The target is a secreted protein with this sequence: MRMRRSLAAGLGAVTLLLALPASPASAADGEFRYRYVGTGGINLNGRLTDPESGVCIDIPETEGNNFPALAPQNLTDSAATVFLEAHCDGDVFFVMPPGRRLGDRLRFRSVVFS

The starting binder is a nanobody, numbered sequentially along its chain: QVKLQQSGGGLVQPGGSLRLSCAASESIFGLILMGWYRQAPGNQRELVATIDRPGDTYYADSVKGRFTISRDNAKNTVYLQMNNLEPGDTAVYYCNLLRRVGSSVIAQYWGQGTQVTVSS

This is the structural model for those sequences.
Amino acid sequence: MRMRRSLAAGLGAVTLLLALPASPASAADGEFRYRYVGTGGINLNGRLTDPESGVCIDIPETEGNNFPALAPQNLTDSAATVFLEAHCDGDVFFVMPPGRRLGDRLRFRSVVFS
Amino acid sequence: QVKLQQSGGGLVQPGGSLRLSCAASESIFGLILMGWYRQAPGNQRELVATIDRPGDTYYADSVKGRFTISRDNAKNTVYLQMNNLEPGDTAVYYCNLLRRVGSSVIAQYWGQGTQVTVSS
């Protein structure tokens, strides 16, 4: 869900027009893609579709003793911040603007979209 | 609870400049990212610029070289200096703050919106 509507209107010079609210997006629009290590050490493709905005998302294939994910691609309309640790913890993070792609050297276990 | 108060918009002719401000109501602990989005009528919201905790910046291609994001930590304020404005920059501009407020707890805040109108 994104701002749609309106502010309000092209009412010319009417200063009363814009009492309208900000419309925060509830989800990023698009896909966030990554690779993860599956059974047998094989790299596989993962994705998050239209991920919820403003909340930490743990990458499901990295839970437990699994390796971190790698090679993220932010194909959403929002900034994506990837964290080395699960639960968006710690100070090791990288901000990915829309369209940004990173290689195998970036490792991460969680992400938040803004 | 942090609140974001925006100011600085208005009506300007093409080629003009405006500076938008977004002041947080208190010092921001756990800052990850601050930024500006904009939305014109009938369009989806577009990311315009961001500045992260270390001070690294991003700009959308449509505004590179014309807009500058900056932060004044003492005032808990982020700015968007907009130069050489074009009619296509007409939109409501929203500031955004992303921070960690506790272990595994992320919070996102939006300002109220500021109208920018570029018209001859």
């Amino acid at each position: 869900m994104r701002m749609r509507r309106s502010l309000a209107a092209g009412l010319g010079a009417v200063t009363l027009l814009l009492a309208l609210p900000a419309s925060p997006a509830s989800a990023a629009d698009g896909e966030f893609r990554y690779r993860y290590v599956g059974t047998g050490g094989i790299n596989l493709n993962g994705r998050l579709t239209d991920p919820e905005s403003g909340v930490c998302i743990d990458i499901p294939e990295t839970e437990g003793n699994n390796f971190p994910a790698l090679a993220p691609q932010n194909l959403t309309d929002s900034a994506a911040t990837v964290f080395l640790e699960a639960h968006c913890d710690g100070d090791v993070f990288f901000v990915m603007p829309p369209g940004r792609r990173l290689g195998d050297r970036l490792r991460f276990r969680s992400v938040v979209f803004s | 609870q942090v609140k974001l108060q925006q100011s600085g918009g208005g009506l300007v002719q093409p080629g003009g400049s405006l500076r938008l401000s977004c002041a947080a109501s208190e010092s921001i602990f756990g800052l990850i990212l601050m930024g500006w989005y904009r939305q014109a009528p009938g369009n989806q919201r577009e990311l315009v610029a961001t500045i992260d905790r270390p001070g690294d910046t991003y700009y959308a291609d449509s505004v590179k070289g014309r807009f500058t994001i900056s932060r004044d930590n003492a005032k808990n304020t982020v700015y968007l200096q907009m130069n050489n404005l074009e009619p296509g920059d007409t939109a409501v501009y929203y500031c955004n703050l992303l921070r960690r407020v506790g272990s595994s707890v992320i919070a996102q805040y939006w300002g109220q919106g500021t109208q920018v109108t570029v018209s001859s």

Every structure and effect on binding described here is a computed prediction, not a measurement.

## Variant 1

The binder's CDR3 changes from S to G at position 104 and Q to L at position 108. S104 hydrogen-bonds to target D89 and touches H87; Q108 hydrogen-bonds to target S53 and rests against G54 and S114. Were the binder to take on both, the predicted result would be a large loss of binding. No reliable pose emerges, and neither change can be blamed separately.

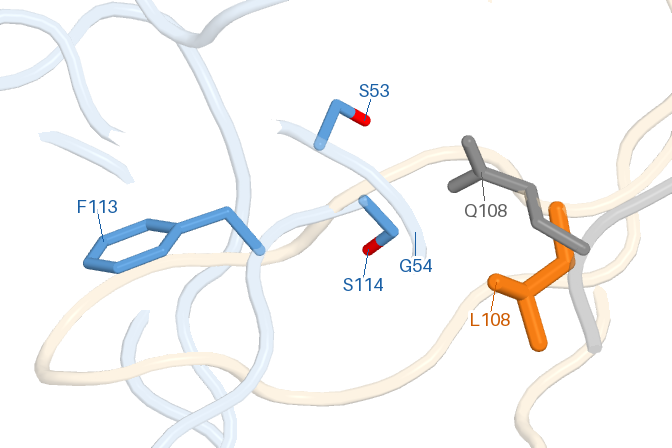
Q to L at position 108, overlaid on the baseline pose near target S53, G54 and S114, with the old side chain gray, the new one orange and target residues blue. Throughout, dashed lines are the polar contacts of just the one model drawn; the text follows the consensus of the predictions, so the two can differ.

## Variant 2

The changes are I to K at position 32 and R to K at position 100. In CDR1, I32 lies against target T81 and F93; in CDR3, R100 hydrogen-bonds to the backbone of target C88 and G90 and touches D89. Predicted binding with this pair worsens sharply. The pose is uncertain. Lysine may suit neither site, bringing charge to a nonpolar contact and lacking arginine's broad hydrogen-bonding head.

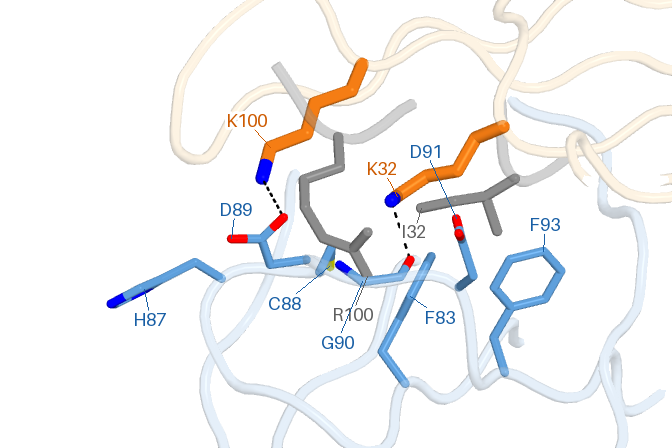
I to K at position 32 and R to K at position 100, near target C88, G90 and F93.

## Variant 3

This variant has R to A at position 53 and S to R at position 103. In CDR2, R53 forms a salt bridge with target D91 and leans on F93, while S103 in CDR3 only grazes target D89. The predicted effect on binding is positive, and this becomes the baseline. A53 makes no stable contact, R103 still only grazes D89, and binder R45 gains a hydrogen bond to target S78. The salt bridge appears dispensable, though the contacts do not clearly explain the gain.

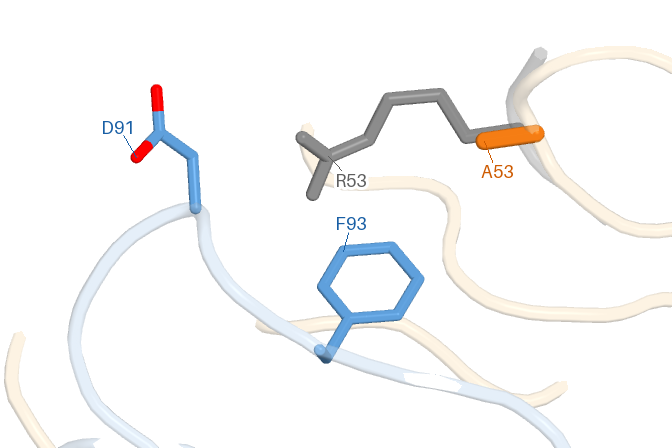
R to A at position 53, beside target D91 and F93.

## Variant 4

R to I at position 100 replaces the side chain that bonds to the backbone of target C88 and G90. With it in place, the binder is predicted to bind far worse. No dependable pose forms. Isoleucine's side chain cannot donate hydrogen bonds, so the loop probably loses an anchor.

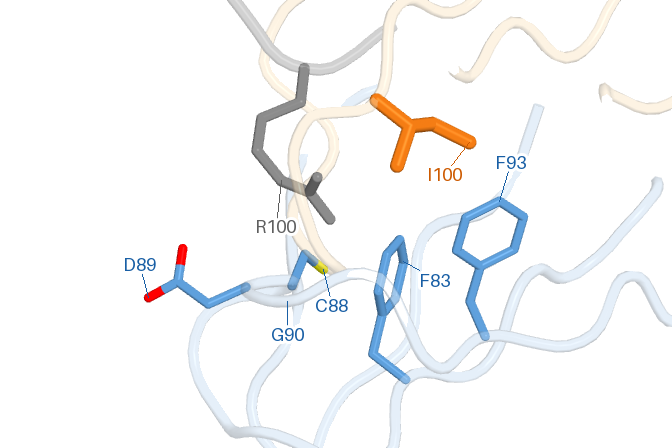
R to I at position 100, overlaid on the baseline pose near target C88, D89 and G90.

## Variant 5

D to K at position 52, in CDR2, accompanies R to N at position 100. D52 brushes target V95, and R100 holds the target's C88 to G90 loop. In the prediction, the pair seems to hurt binding badly. The pose shifts: K52 meets target F93, and N100 bonds to the backbone of C88 but not G90. Asparagine may be too short to replace arginine, although K52 could share the blame.

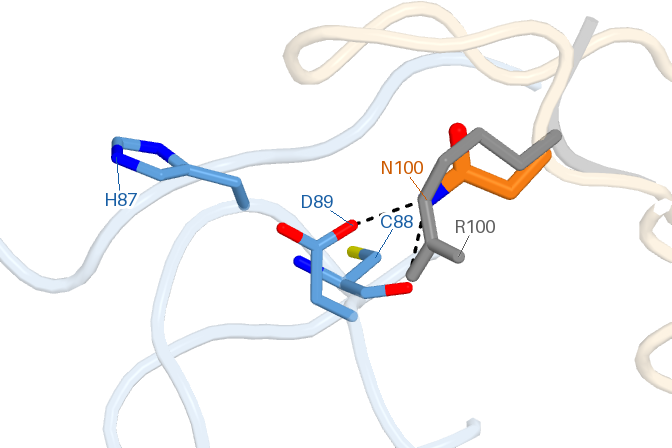
R to N at position 100 near target H87, C88 and D89, with the old binder overlaid on the new pose.

## Variant 6

P to F at position 54 alters a CDR2 residue with no lasting target contact. The computed consequence is that binding improves, and the change joins the baseline. F54 settles against target F93, probably burying more nonpolar surface through contact between the aromatic side chains.

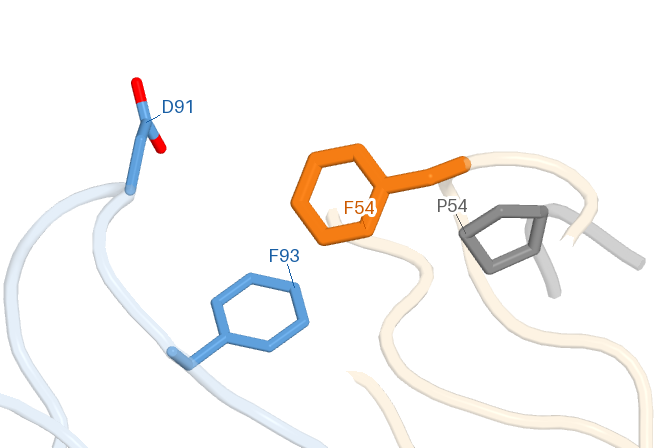
P to F at position 54, beside target D91 and F93.

## Variant 7

Q to L at position 108 now comes alone, replacing the glutamine that bonds to target S53 and touches G54 and S114. Were the baseline to take it on, a large loss of binding would be expected. The binder finds no convincing pose. Losing the hydrogen bond may matter in this background, but no contacts are available to confirm that.

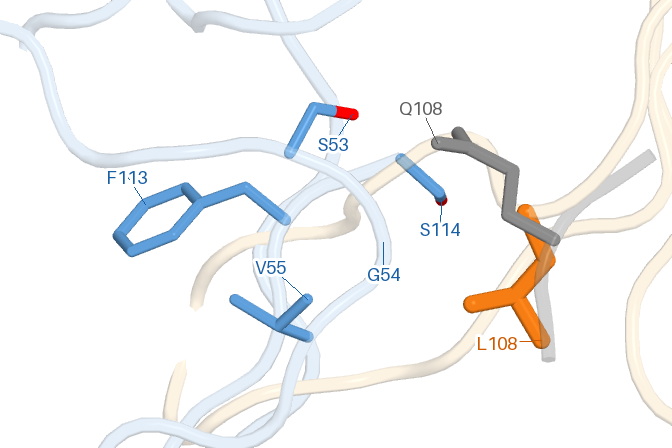
Q to L at position 108, overlaid on the baseline pose near target S53, G54 and S114.

## Variant 8

The changes are Y to K at position 58 and L to I at position 98. In CDR2, Y58 rests on target P97; in CDR3, L98 lies against target V112 and S114. Modelled binding with both worsens greatly. The pose is unresolved. Losing an aromatic ring against proline is a plausible cause, though neither change is isolated.

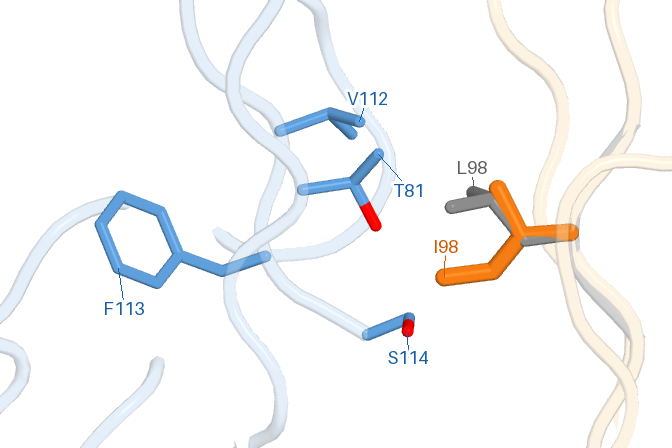
L to I at position 98, overlaid on the baseline pose near target V112 and S114.

## Variant 9

L to T at position 33 comes with R to H at position 103. In CDR1, L33 contacts target V95, while R103 skims target D89. The computed effect on binding is strongly negative. The binder adopts a different pose, with T33 grazing target P97 and H103 touching F83 and bonding to the backbone of C88. Polar threonine may serve the V95 contact poorly, but either change could drive the rearrangement.

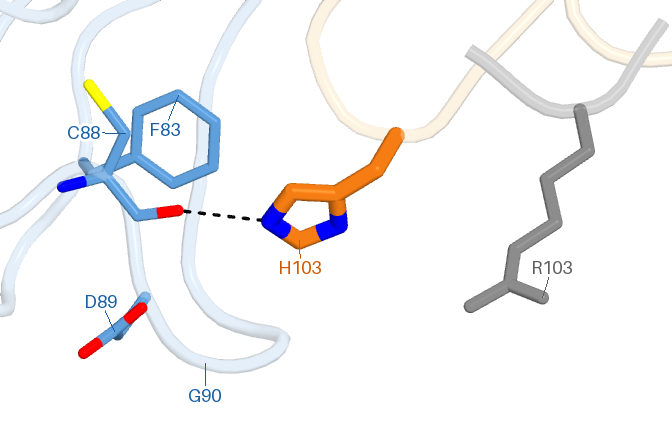
R to H at position 103 near target F83 and C88, with the old binder overlaid on the new pose.

## Variant 10

This variant has D to G at position 52 and S to R at position 104. D52 lightly touches target V95, and S104 bonds to target D89 through backbone and side chain. So changed, the binder is predicted to bind worse. G52 has no stable contact, R104 touches target H87, and binder R103 and R104 both form salt bridges with D89. These may not replace serine's close hydrogen bonding, or glycine may loosen CDR2.

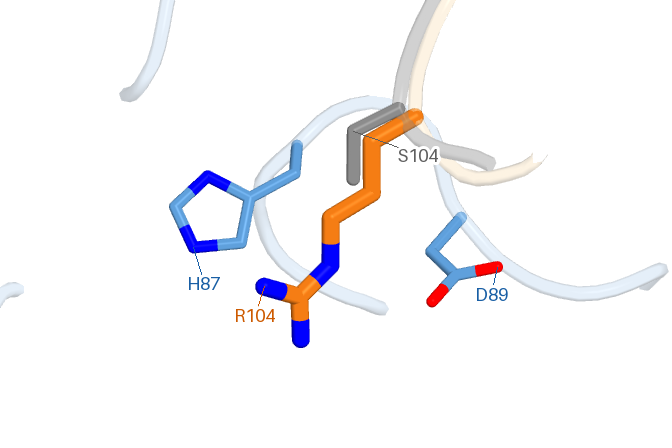
S to R at position 104, beside target H87 and D89.

## Variant 11

Y to R at position 58 replaces the ring resting on target P97. The change seems to hurt predicted binding severely. R58 still touches P97 but lies near the target's own R100, and the binder's framework residues Y37 and L47 lose contact with target S78 and A79, respectively. Charge repulsion is a likely cause, and could also explain variant 8, with lysine here.

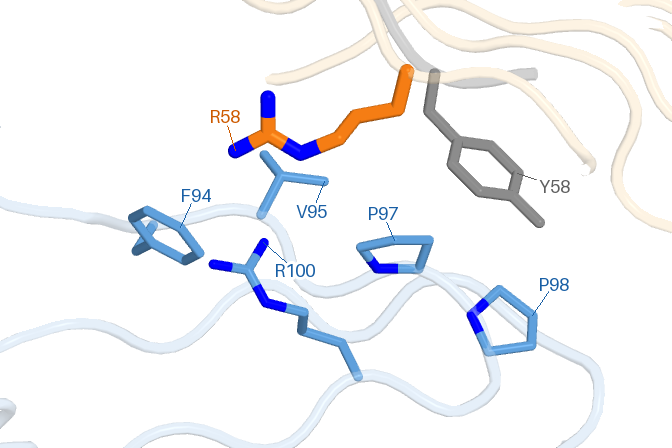
Y to R at position 58, near target P97 and R100.

## Variant 12

In CDR3, L to I at position 98 is paired with I to V at position 106. L98 contacts target V112 and S114, and I106 contacts target C88. The computed consequence is that binding roughly holds, and the baseline stays. I98 keeps the same partners and V106 touches target V55, C56, C88 and V112, while binder Y37 and Q108 lose hydrogen bonds to target S114 and S53. Gains and losses may cancel, and tolerance of I98 points further toward K58 in variant 8.

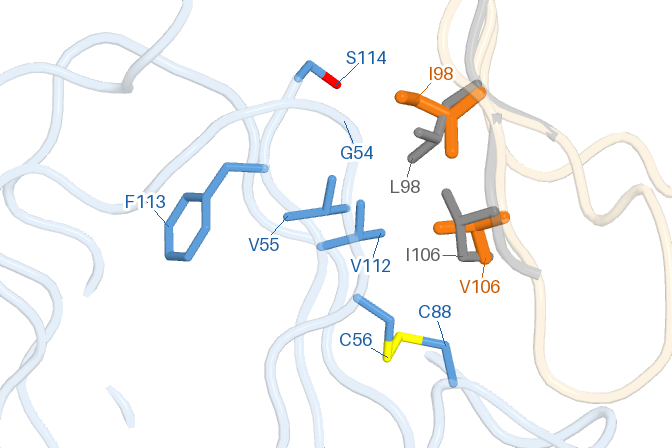
I to V at position 106 and L to I at position 98, near target C56, C88, V112 and S114.

## Variant 13

I to K at position 106 replaces the side chain lying against target C88. Were the binder to adopt it, the predicted result would be a steep loss of binding. No trustworthy pose remains. This site accommodates isoleucine and valine, so it is probably too nonpolar for a charge.

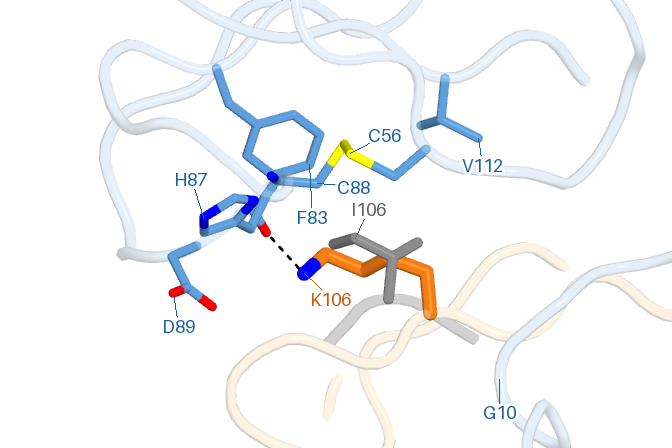
I to K at position 106, near target C56, C88 and V112.

## Variant 14

L to V at position 33 is combined with Q to L at position 108. L33 touches target V95; Q108 bonds to target S53 and touches G54 and S114. Predicted binding with the pair improves, making this the baseline. V33 keeps the V95 contact, and L108 nestles against S53, G54 and S114. Binder N96 gains a hydrogen bond to the backbone of target S114, and W110 meets target P24. Since L108 alone fares badly, the smaller V33 may let the binder seat in a way that accommodates it; V33 is never tested alone.

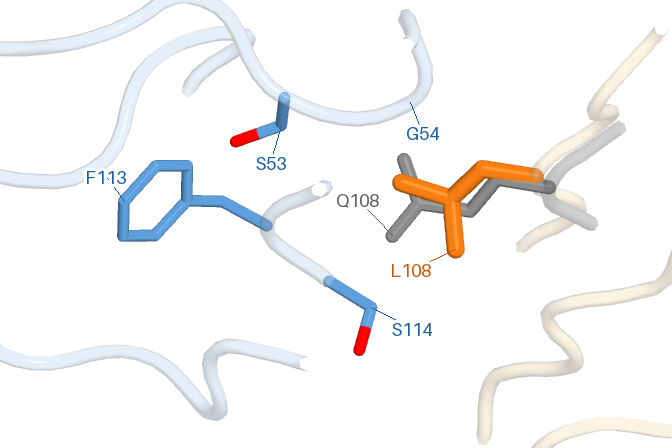
Q to L at position 108, beside target S53, G54 and S114.

## Variant 15

The changes are A to G at position 53 and L to N at position 98. A53 just reaches target F93, and L98 lies against target V112 and S114. The expected effect on binding is negative. G53 loses its contact, while N98 keeps leucine's partners. A polar amide probably suits V112 less well, though glycine's flexibility may contribute.

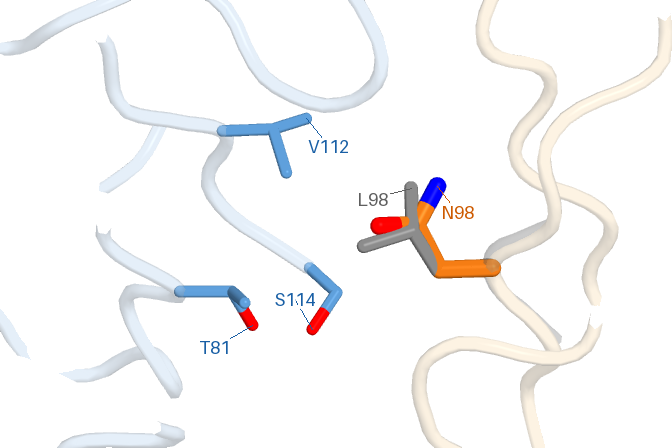
L to N at position 98, beside target V112 and S114.

## Variant 16

CDR1 changes from L to I at position 31 and I to L at position 32. L31 has no persistent contact, and I32 touches target T81 and F93. With both in place, the binder is predicted to bind about the same, and the baseline stays. I31 also lacks a stable contact, while L32 keeps F93 and trades T81 for F83. This patch appears to accept either nonpolar shape.

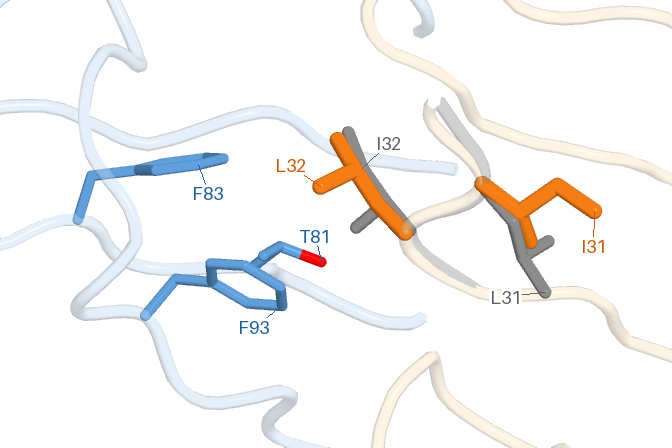
I to L at position 32 and L to I at position 31, near target T81, F83 and F93.

## The resulting design

The best design is variant 14, which carries V33, A53, F54, R103 and L108 and is predicted to bind far better than the start, with a confidently modelled interface.

Its sequence is: QVKLQQSGGGLVQPGGSLRLSCAASESIFGLIVMGWYRQAPGNQRELVATIDAFGDTYYADSVKGRFTISRDNAKNTVYLQMNNLEPGDTAVYYCNLLRRVGRSVIALYWGQGTQVTVSS

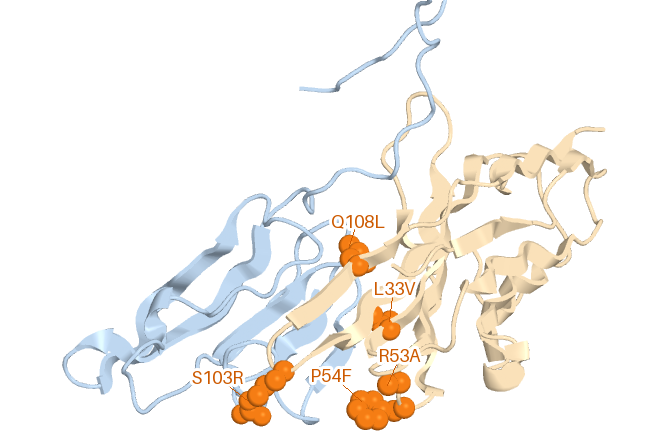
The final complex, with the target pale blue, the binder pale orange and side chains that differ from the start as orange spheres.

## What the target wants

The predictions favor nonpolar binder side chains over the target's strands: isoleucine or leucine at 32 and phenylalanine at 54 against F93, valine or leucine at 33 against V95, and leucine or isoleucine at 98 against V112. They also favor tyrosine at 58 on target P97, and isoleucine or valine at 106 on target C88.

The target's C88 to G90 loop appears to want precise hydrogen bonds, supplied by binder R100 and S104. In the framework, binder Y37, R45 and L47 hold the target's D77 to A79 stretch, with Y37 and CDR3's N96 also bonding to target S114. Leucine at 108 is favored only alongside valine at 33.

The predictions argue against replacing binder R100, placing a positive charge at 58 or 106, or assuming that a new salt bridge makes up for lost hydrogen bonds.